Student: The binder covers a surface of strands, loops and helices on a Streptococcus DUF4304 domain-containing protein.

The target sequence is: MKEAKELFVKNGFSRLKRTHNYYKIDHDFYTVIYFQRKSDGTAYFVNIGLHPLFLDAGLLEEVDCALRTRLGSIDHRNGMDQAELEKAVQEAIDFTAQYSSYSTVFSSIDPEKDLEKDWLLKQFSISKVNLCRLYVEYYDSIDSKKLALDFANYGLSITPKIASVPKKFFKTYIRSGEIIKTTY

The starting minibinder, 63 residues long, is: MKRKLTKKNRKFLEVAQEEGLDFEIKQGLDQENGDKQAAADYLIKQLKKHIERYAPEILQYLK

Backbone model:
């Protein structure tokens, strides 16, 4: 892991104190890379968090980011292979560099027709309901109120009855255009 | 050794799956080699505030 730290630092990442999360601010995103040890110690999962800056949050661990994904794993059954580790670190860094701008990440789509096919649902750990919340906040942040309202209306229509937090978020935005600050 | 899935955790996982937490459940299963009781424990421990920010009512199945 010491050699991984050097590769992270060389590429502008810092370690979040008392954790194994490596973070930086990269264009439009607070970006996190986290190598998560599997419970039986046989592997490390390569986790990525992308938290768009329009959400205005402090320093987060990967698990608290709005967009989370797992790129793969590193075998650990016979200890850490240094070449495999460095390759995984570089692939993670390259992924975050590829998806560092709002225009690369967020799509101009009709939520009712296109949300199911949006790449974010396939790539990231985010529900349809939470993706609608994210799009509401994005389009509101760039003053695209019509698009934000489209996502709020569709999001409300698909929100399960038990999911009280997003339901309140959508109803409030539809009623008054107000964003209820939440975490994802 | 896999732990037996309790009635409460079985219901928790069923409701979570119905409410769209499929990815989180898969992460727990991957973390715990398919052990459903351990995966439920993982979700509770690691993702509780994520659940609270979405559908806190699901947490009632842990009492």
């Amino acid at each position: 892991m010491k050699e991984a730290k050097e590769l992270f630092v060389k590429n502008g990442f810092s370690r979040l104190k008392r954790t194994h999360n490596y973070y930086k601010i990269d264009h439009d995103f607070y970006t996190v890379i986290y190598f998560q040890r599997k419970s039986d110690g046989t592997a490390y999962f390569v986790n990525i968090g992308l938290h768009p800056l329009f959400l205005d949050a402090g320093l987060l661990e990967e698990v608290d980011c709005a967009l989370r994904t797992r790129l793969g794993s590193i075998d650990h059954r016979n200890g850490m292979d240094q070449a495999e580790l460095e390759k995984a670190v570089q692939e993670a860094i390259d992924f975050t560099a590829q998806y560092s701008s709002y225009s690369t990440v967020f799509s101009s789509i009709d939520p009712e027709k296109d949300l199911e096919k949006d790449w974010l649902l396939k790539q990231f750990s985010i529900s349809k309901v939470n993706l609608c919340r994210l799009y509401v906040e994005y389009y509101d942040s760039i003053d695209s109120k019509k698009l934000a309202l489209d996502f709020a209306n569709y999001g409300l229509s698909i929100t399960p009855k038990i999911a009280s937090v997003p339901k309140k978020f959508f109803k409030t935005y539809i009623r008054s255009g107000e964003i209820i600050k939440t975490t994802y | 050794m896999k732990r037996k899935l309790t009635k409460k955790n079985r219901k928790f996982l069923e409701v979570a799956q119905e409410e769209g937490l499929d990815f989180e459940i898969k992460q727990g299963l991957d973390q715990e080699n398919g052990d459903k009781q351990a995966a439920a424990d993982y979700l509770i421990k690691q993702l509780k505030k994520h659940i609270e920010r979405y559908a806190p009512e699901i947490l009632q199945y842990l009492k």

Tutor: Every structure and change in binding here is computed, not measured.

Student: The first step is Q31E with K49S. Binder Gln31 hydrogen-bonds to target Gln36, Ser39 and the Arg37 backbone, while Lys49 forms a salt bridge with target Asp64. Is this likely to harm binding?

Tutor: Yes, a large loss is predicted, with no reliable bound arrangement. Losing either the amide's donor group or the salt bridge could be responsible.

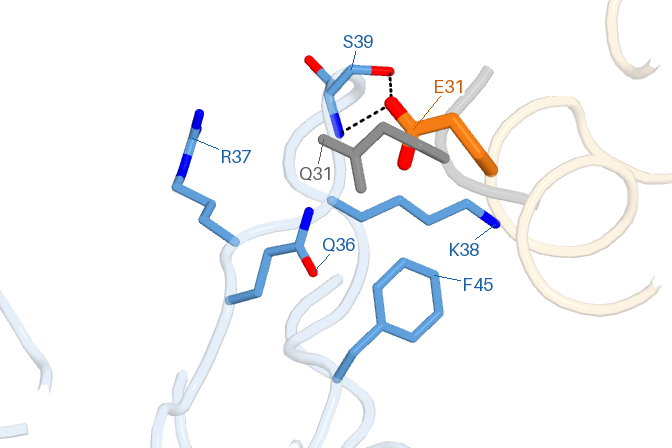
Q31E near target Gln36, Arg37 and Ser39, with the old side chain gray, the new orange and target residues blue. Throughout, dashed lines are the polar contacts of just the one model drawn; the description keeps to bonds found in a majority of the models.

Student: What about E19V, F23Y and Q31N? Besides Gln31's bonds, Glu19 lies against target Pro160 and Ile162, and Phe23 against target Ser125. Worth it?

Tutor: Not for binding; little change is expected, so the start remains the running best. Val19 only grazes the target, Tyr23 adds target Phe124, and Asn31 reaches target Ser39, Phe45 and Arg70. Gains and losses may cancel.

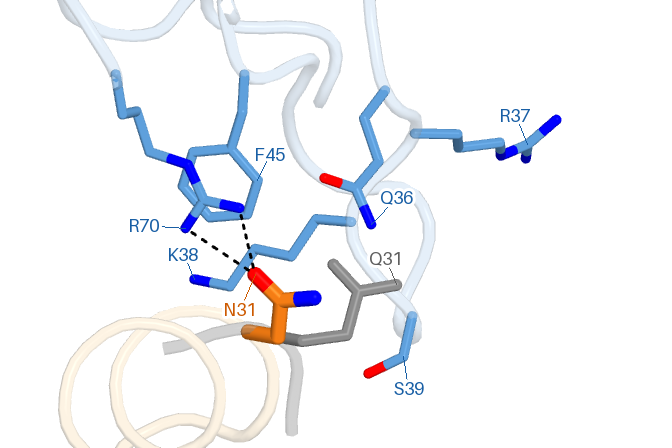
Q31N near target Ser39, Phe45 and Arg70.

Student: Would L47V with A55R leave binding unaffected? Leu47 brushes target Val63, and Ala55 rests on target Ile162 and Ala163.

Tutor: No, predicted binding drops sharply, and placement becomes uncertain. Arginine may be too bulky for alanine's niche.

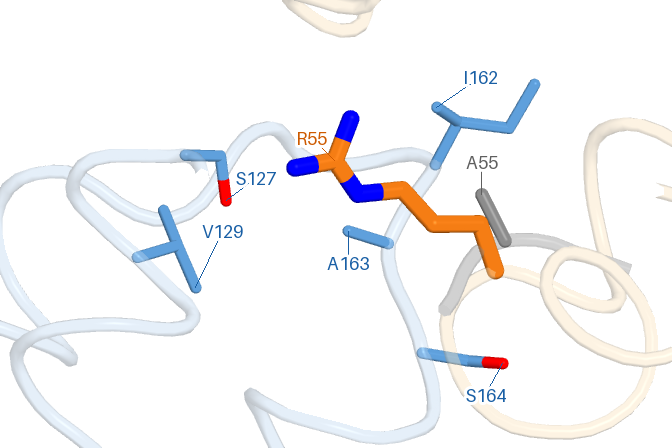
A55R overlaid on the earlier pose, near target Ile162 and Ala163.

Student: Would D30L, N33E and K49Y tighten or loosen the grip? Asp30 skims target Lys38, Phe45 and Arg70, Asn33 hydrogen-bonds to target Lys38 and Asp40, and Lys49 pairs with target Asp64.

Tutor: Loosen it greatly, in the prediction, leaving no trustworthy contacts. Glu33 might repel target Asp40.

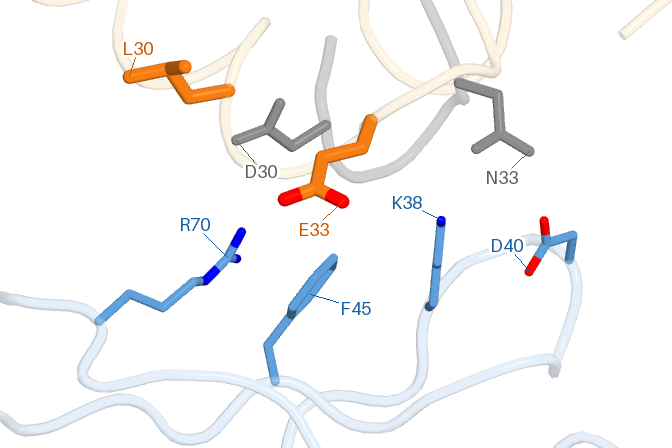
N33E and D30L near target Lys38, Asp40 and Arg70.

Student: Is F23A with K49L harmful? Those residues meet target Ser125 and Asp64, respectively.

Tutor: Yes, a steep fall is predicted, with no settled placement. Every step replacing Lys49 has fared badly, but none isolates it.

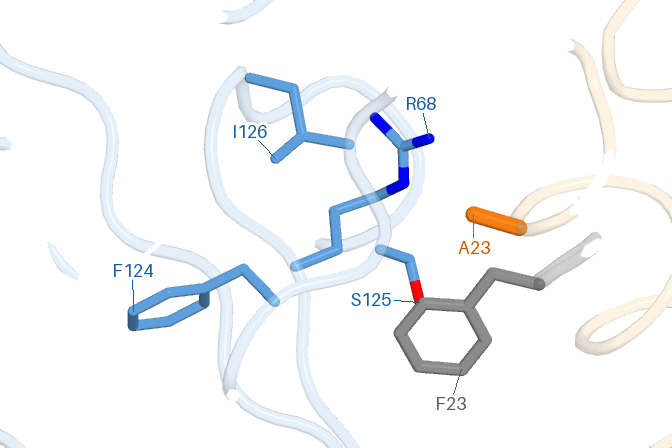
F23A near target Ser125 and Ile126.

Student: Are E24R, R53M and Y54K worthwhile? Glu24 pairs with target Arg68, Arg53 holds target Asp64, Thr183 and Tyr184, and Tyr54 nestles among target Val129, Asn130, Ala163 and Pro166.

Tutor: Probably not; binding is predicted to fall, and the arrangement is unclear. Arg24 may repel target Arg68, and lysine seems ill suited to tyrosine's largely nonpolar patch.

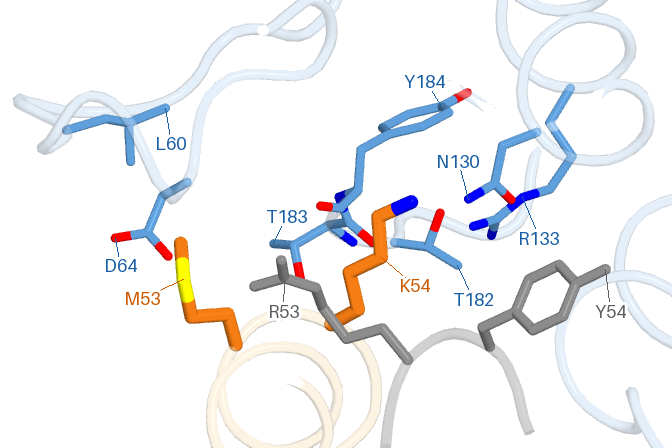
R53M and Y54K overlaid on the earlier pose, near target Asp64, Asn130 and Thr183.

Student: Gln27 only brushes target Arg70 and Ser125, and Gln46 target Val63. Is binding indifferent to Q27W with Q46W?

Tutor: No, it is expected to drop, with no dependable placement. There may be too little room for two tryptophans.

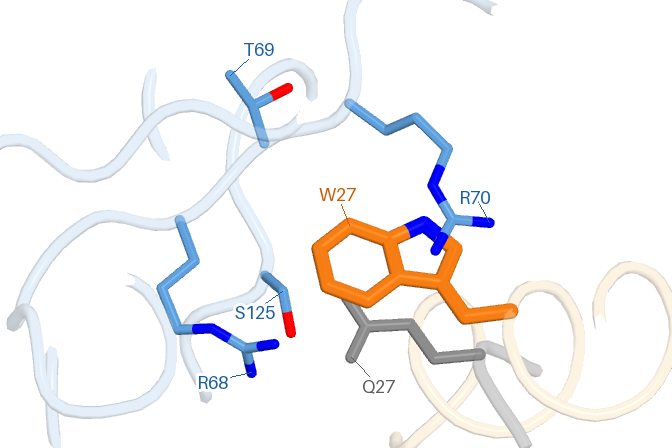
Q27W near target Arg68, Arg70 and Ser125.

Student: Does N9K with Q46N tighten or loosen things? Asn9 has no lasting target contact, and Gln46 grazes target Val63.

Tutor: It tightens predicted binding and becomes the running best. Neither new residue steadily touches the target, and Arg53 loses its salt bridge, so the contacts don't explain the gain.

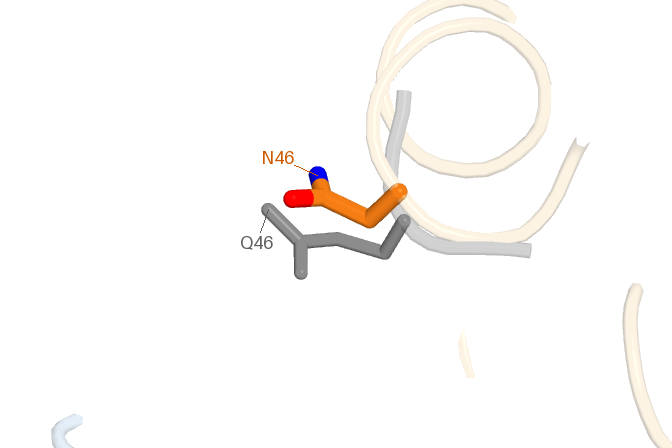
Q46N, with no target residue close enough to draw.

Student: Is F23Y with L47S likely to hurt? Phe23 now rests on target Ser125 and Ile126, and Leu47 skims target Val63.

Tutor: Yes, weaker binding is predicted. Tyr23 loses target Ile126, Ser47 makes no steady contact, and hydrogen bonds to target Arg68 and Gln36 disappear. The added polarity may disturb how the helices sit.

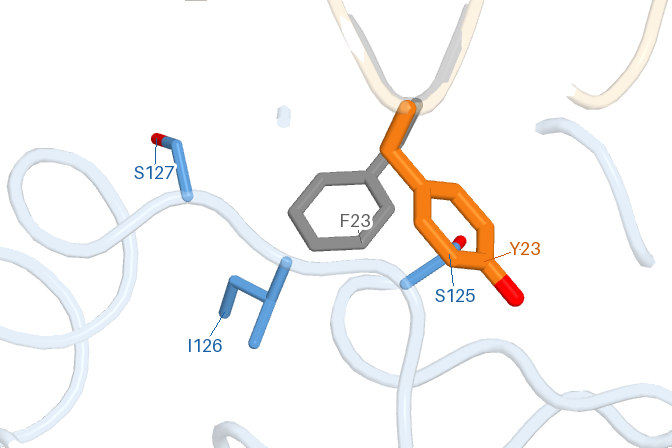
F23Y near target Ser125 and Ile126.

Student: Is Q27R with Y54M worth making? Gln27 hydrogen-bonds to target Arg68, while Tyr54 touches target Val129, Ala163 and Pro166 and shares a backbone bond with target Val165.

Tutor: Probably not; a decline is predicted. Arg27 pairs with target Glu62 but approaches the like charges of target Arg68 and Arg70. Met54 keeps only target Val129, suggesting that the ring fills this patch better.

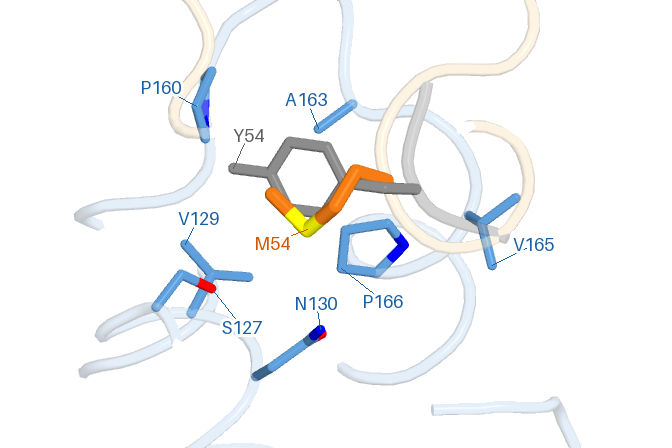
Y54M near target Val129, Ala163 and Pro166.

Student: Would E19S with F23A leave binding as it is? Glu19 touches target Ile162, and Phe23 target Ser125 and Ile126.

Tutor: No, computed binding rises, and both edits carry forward. Ser19 hardly reaches the target, and Ala23 keeps target Ser125. Glu24 and Arg53 regain salt bridges to target Arg68 and Asp64, perhaps because smaller side chains let the binder resettle. So F23A can be tolerated, despite its earlier result alongside K49L.

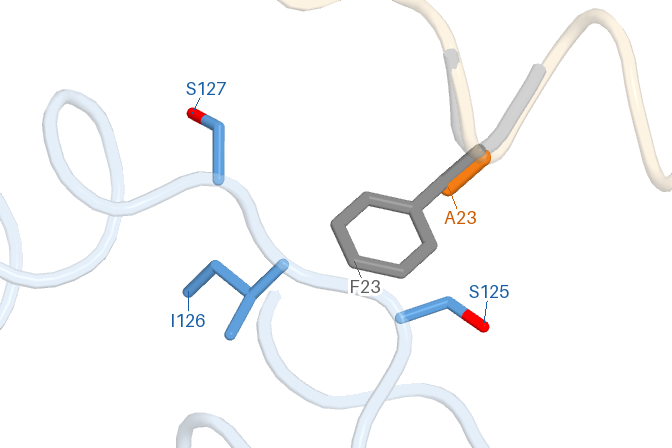
F23A near target Ser125, Ile126 and Ser127.

Student: Which way do E32Q, Y54M and I58M move the grip? Glu32 hydrogen-bonds to target Ser39, Tyr54 fills the patch around target Val129, and Ile58 leans on target Ile162.

Tutor: It is predicted to loosen greatly, with no clear arrangement. Losing the ring is again a plausible cause, though not an isolated one.

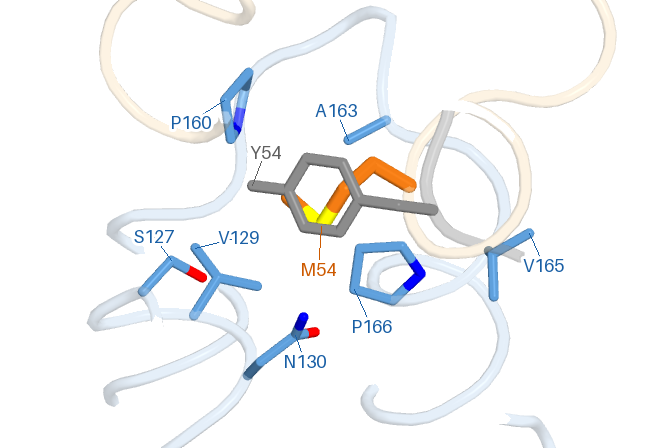
Y54M near target Val129, Asn130 and Pro166.

Student: Is Q31E with I51P harmful? Gln31 has its bonds around target Ser39, and Ile51 has no steady target partner.

Tutor: Yes, severely, by prediction, and placement is unreliable. Proline probably disrupts the binder's third helix, and glutamate cannot donate hydrogen bonds as glutamine does.

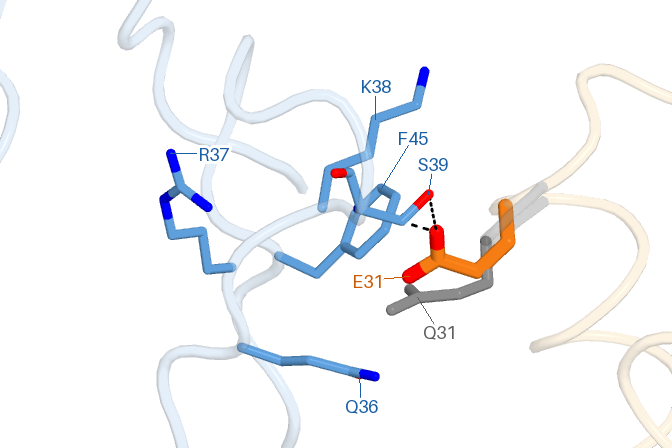
Q31E near target Gln36, Arg37 and Ser39.

Student: Would Y54N with E57Y pay off? Tyr54 occupies its usual patch, while Glu57 touches target Ile162 and hydrogen-bonds to target Ser164.

Tutor: Probably not; a large fall is predicted, with no convincing fit. Asparagine is likely too small and polar to replace the ring.

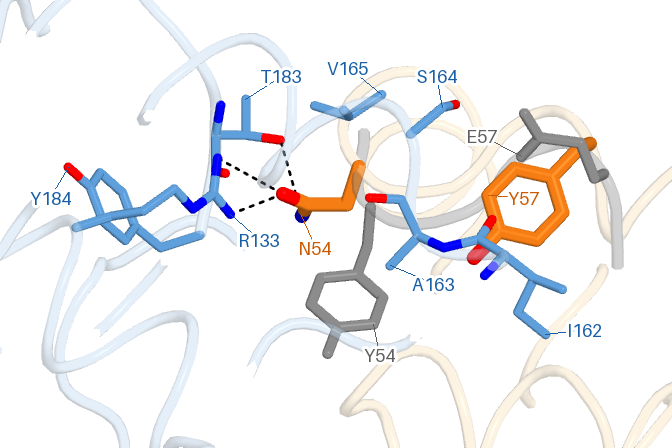
Y54N and E57Y near target Ile162, Ala163 and Ser164.

Student: Is E18D with R53M neutral? Glu18 grazes target Pro160, and Arg53 engages target Asp64, Thr183 and Tyr184.

Tutor: No, predicted binding rises, giving a new running best. Asp18 has no steady contact. Met53 lies against target Thr182 and Thr183, its backbone bonds to target Arg133, and Lys49 gains target Thr183. That packing may outweigh the lost salt bridge.

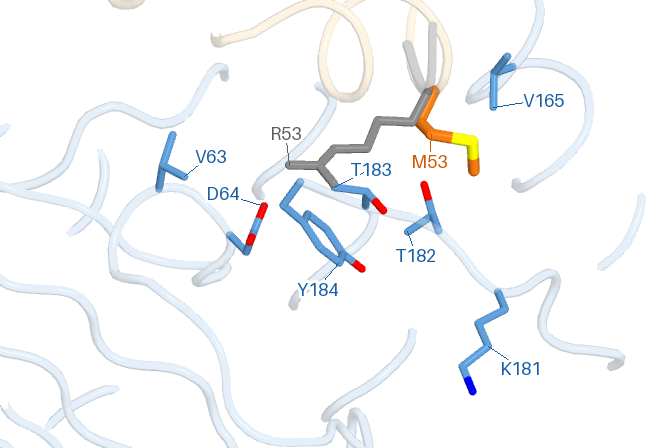
R53M near target Asp64, Thr182 and Thr183.

Student: Would H50Y, M53Y and E57W strengthen or weaken the hold? His50 bonds to target Val63's backbone, Met53 sits as you describe, and Glu57 meets target Ile162 and Ser164.

Tutor: Weaken it greatly, as modelled. Tyr50 shifts to target Arg68 and Ser125, Tyr53 touches target Thr182 and Tyr184, and Trp57 covers target Ile162, Ala163 and Pro166. Added bulk apparently cannot replace the lost bonds to target Val63 and Ser164.

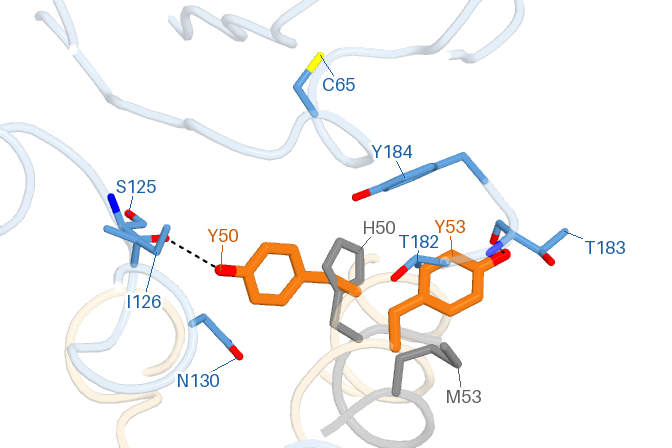
H50Y and M53Y near target Ser125, Thr182 and Tyr184.

Student: Are A23F, D30A and M53R worth it? Ala23 touches target Ser125, Asp30 pairs with target Arg70, and Met53 rests on target Thr182 and Thr183.

Tutor: Probably, yes. A gain is predicted, and all three are kept. Phe23 recovers target Ile126, Ala30 makes only glancing contacts, and Arg53 bonds to target Asp64's backbone. Gln27 and His50 engage target Arg68, possibly offsetting the salt bridges lost at binder positions 24 and 30.

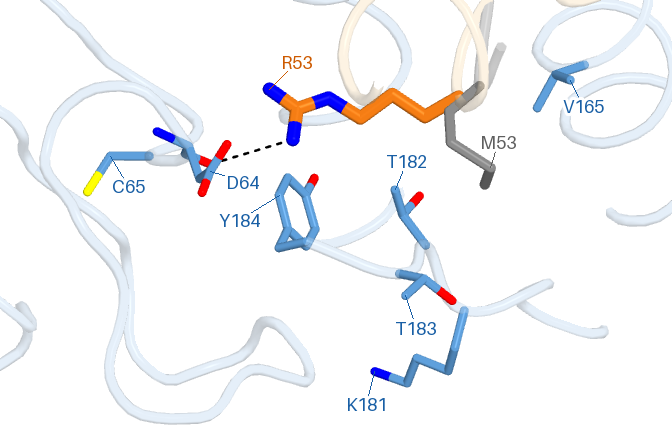
M53R near target Asp64, Thr182 and Tyr184.

Student: Does F23Y with E57D leave binding unchanged? Phe23 contacts target Ser125 and Ile126, and Glu57 target Ile162 and Ser164.

Tutor: No, a large drop is predicted. Tyr23 again loses target Ile126, and Asp57 loses the bond to target Ser164, probably because it is shorter.

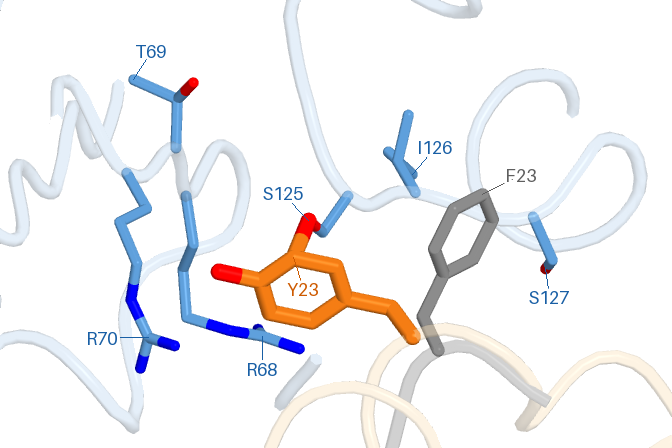
F23Y near target Arg68, Ser125 and Ile126.

Student: Which design is best overall?

Tutor: The one carrying N9K, E18D, E19S, D30A and Q46N, predicted to bind far better than the start: MKRKLTKKKRKFLEVAQDSGLDFEIKQGLAQENGDKQAAADYLIKNLKKHIERYAPEILQYLK

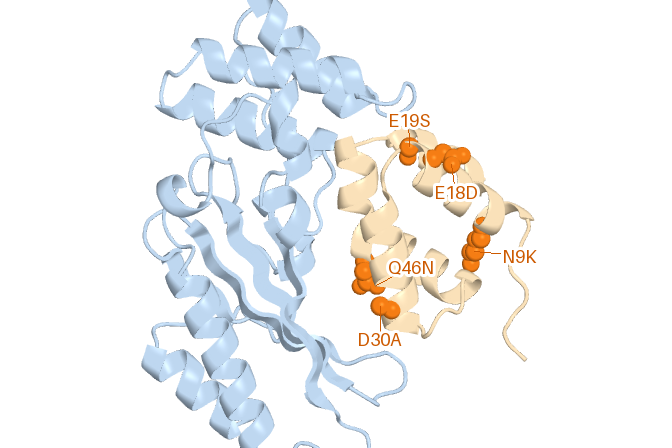
The final complex, target pale blue and binder pale orange, with side chains that differ from the start as orange spheres.

Student: What does this target want from a binder?

Tutor: Since the edits come in groups, individual preferences are inferences. The predictions favor a polar cluster of binder Gln31, Glu32, Asn33 and Tyr42 against target Gln36 through Asp40, with neutral amides at 31 and 33. They also favor aromatic Tyr54 by target Val129 and Pro166, small Ala55 by target Ala163, Glu57 reaching target Ser164, and nonpolar Ile58 on target Ile162.

Elsewhere, Gln27 and His50 supply hydrogen bonds to target Arg68 and Val63. Binder position 23 accepts phenylalanine or alanine, and 53 arginine or methionine, depending on the accompanying edits. Shorter side chains suit the fringe at binder positions 18, 19, 30 and 46. The predictions disfavor glutamate at 31 or 33, losing the ring at 54, proline within the third helix, and added bulk at 27, 50, 55 or 57.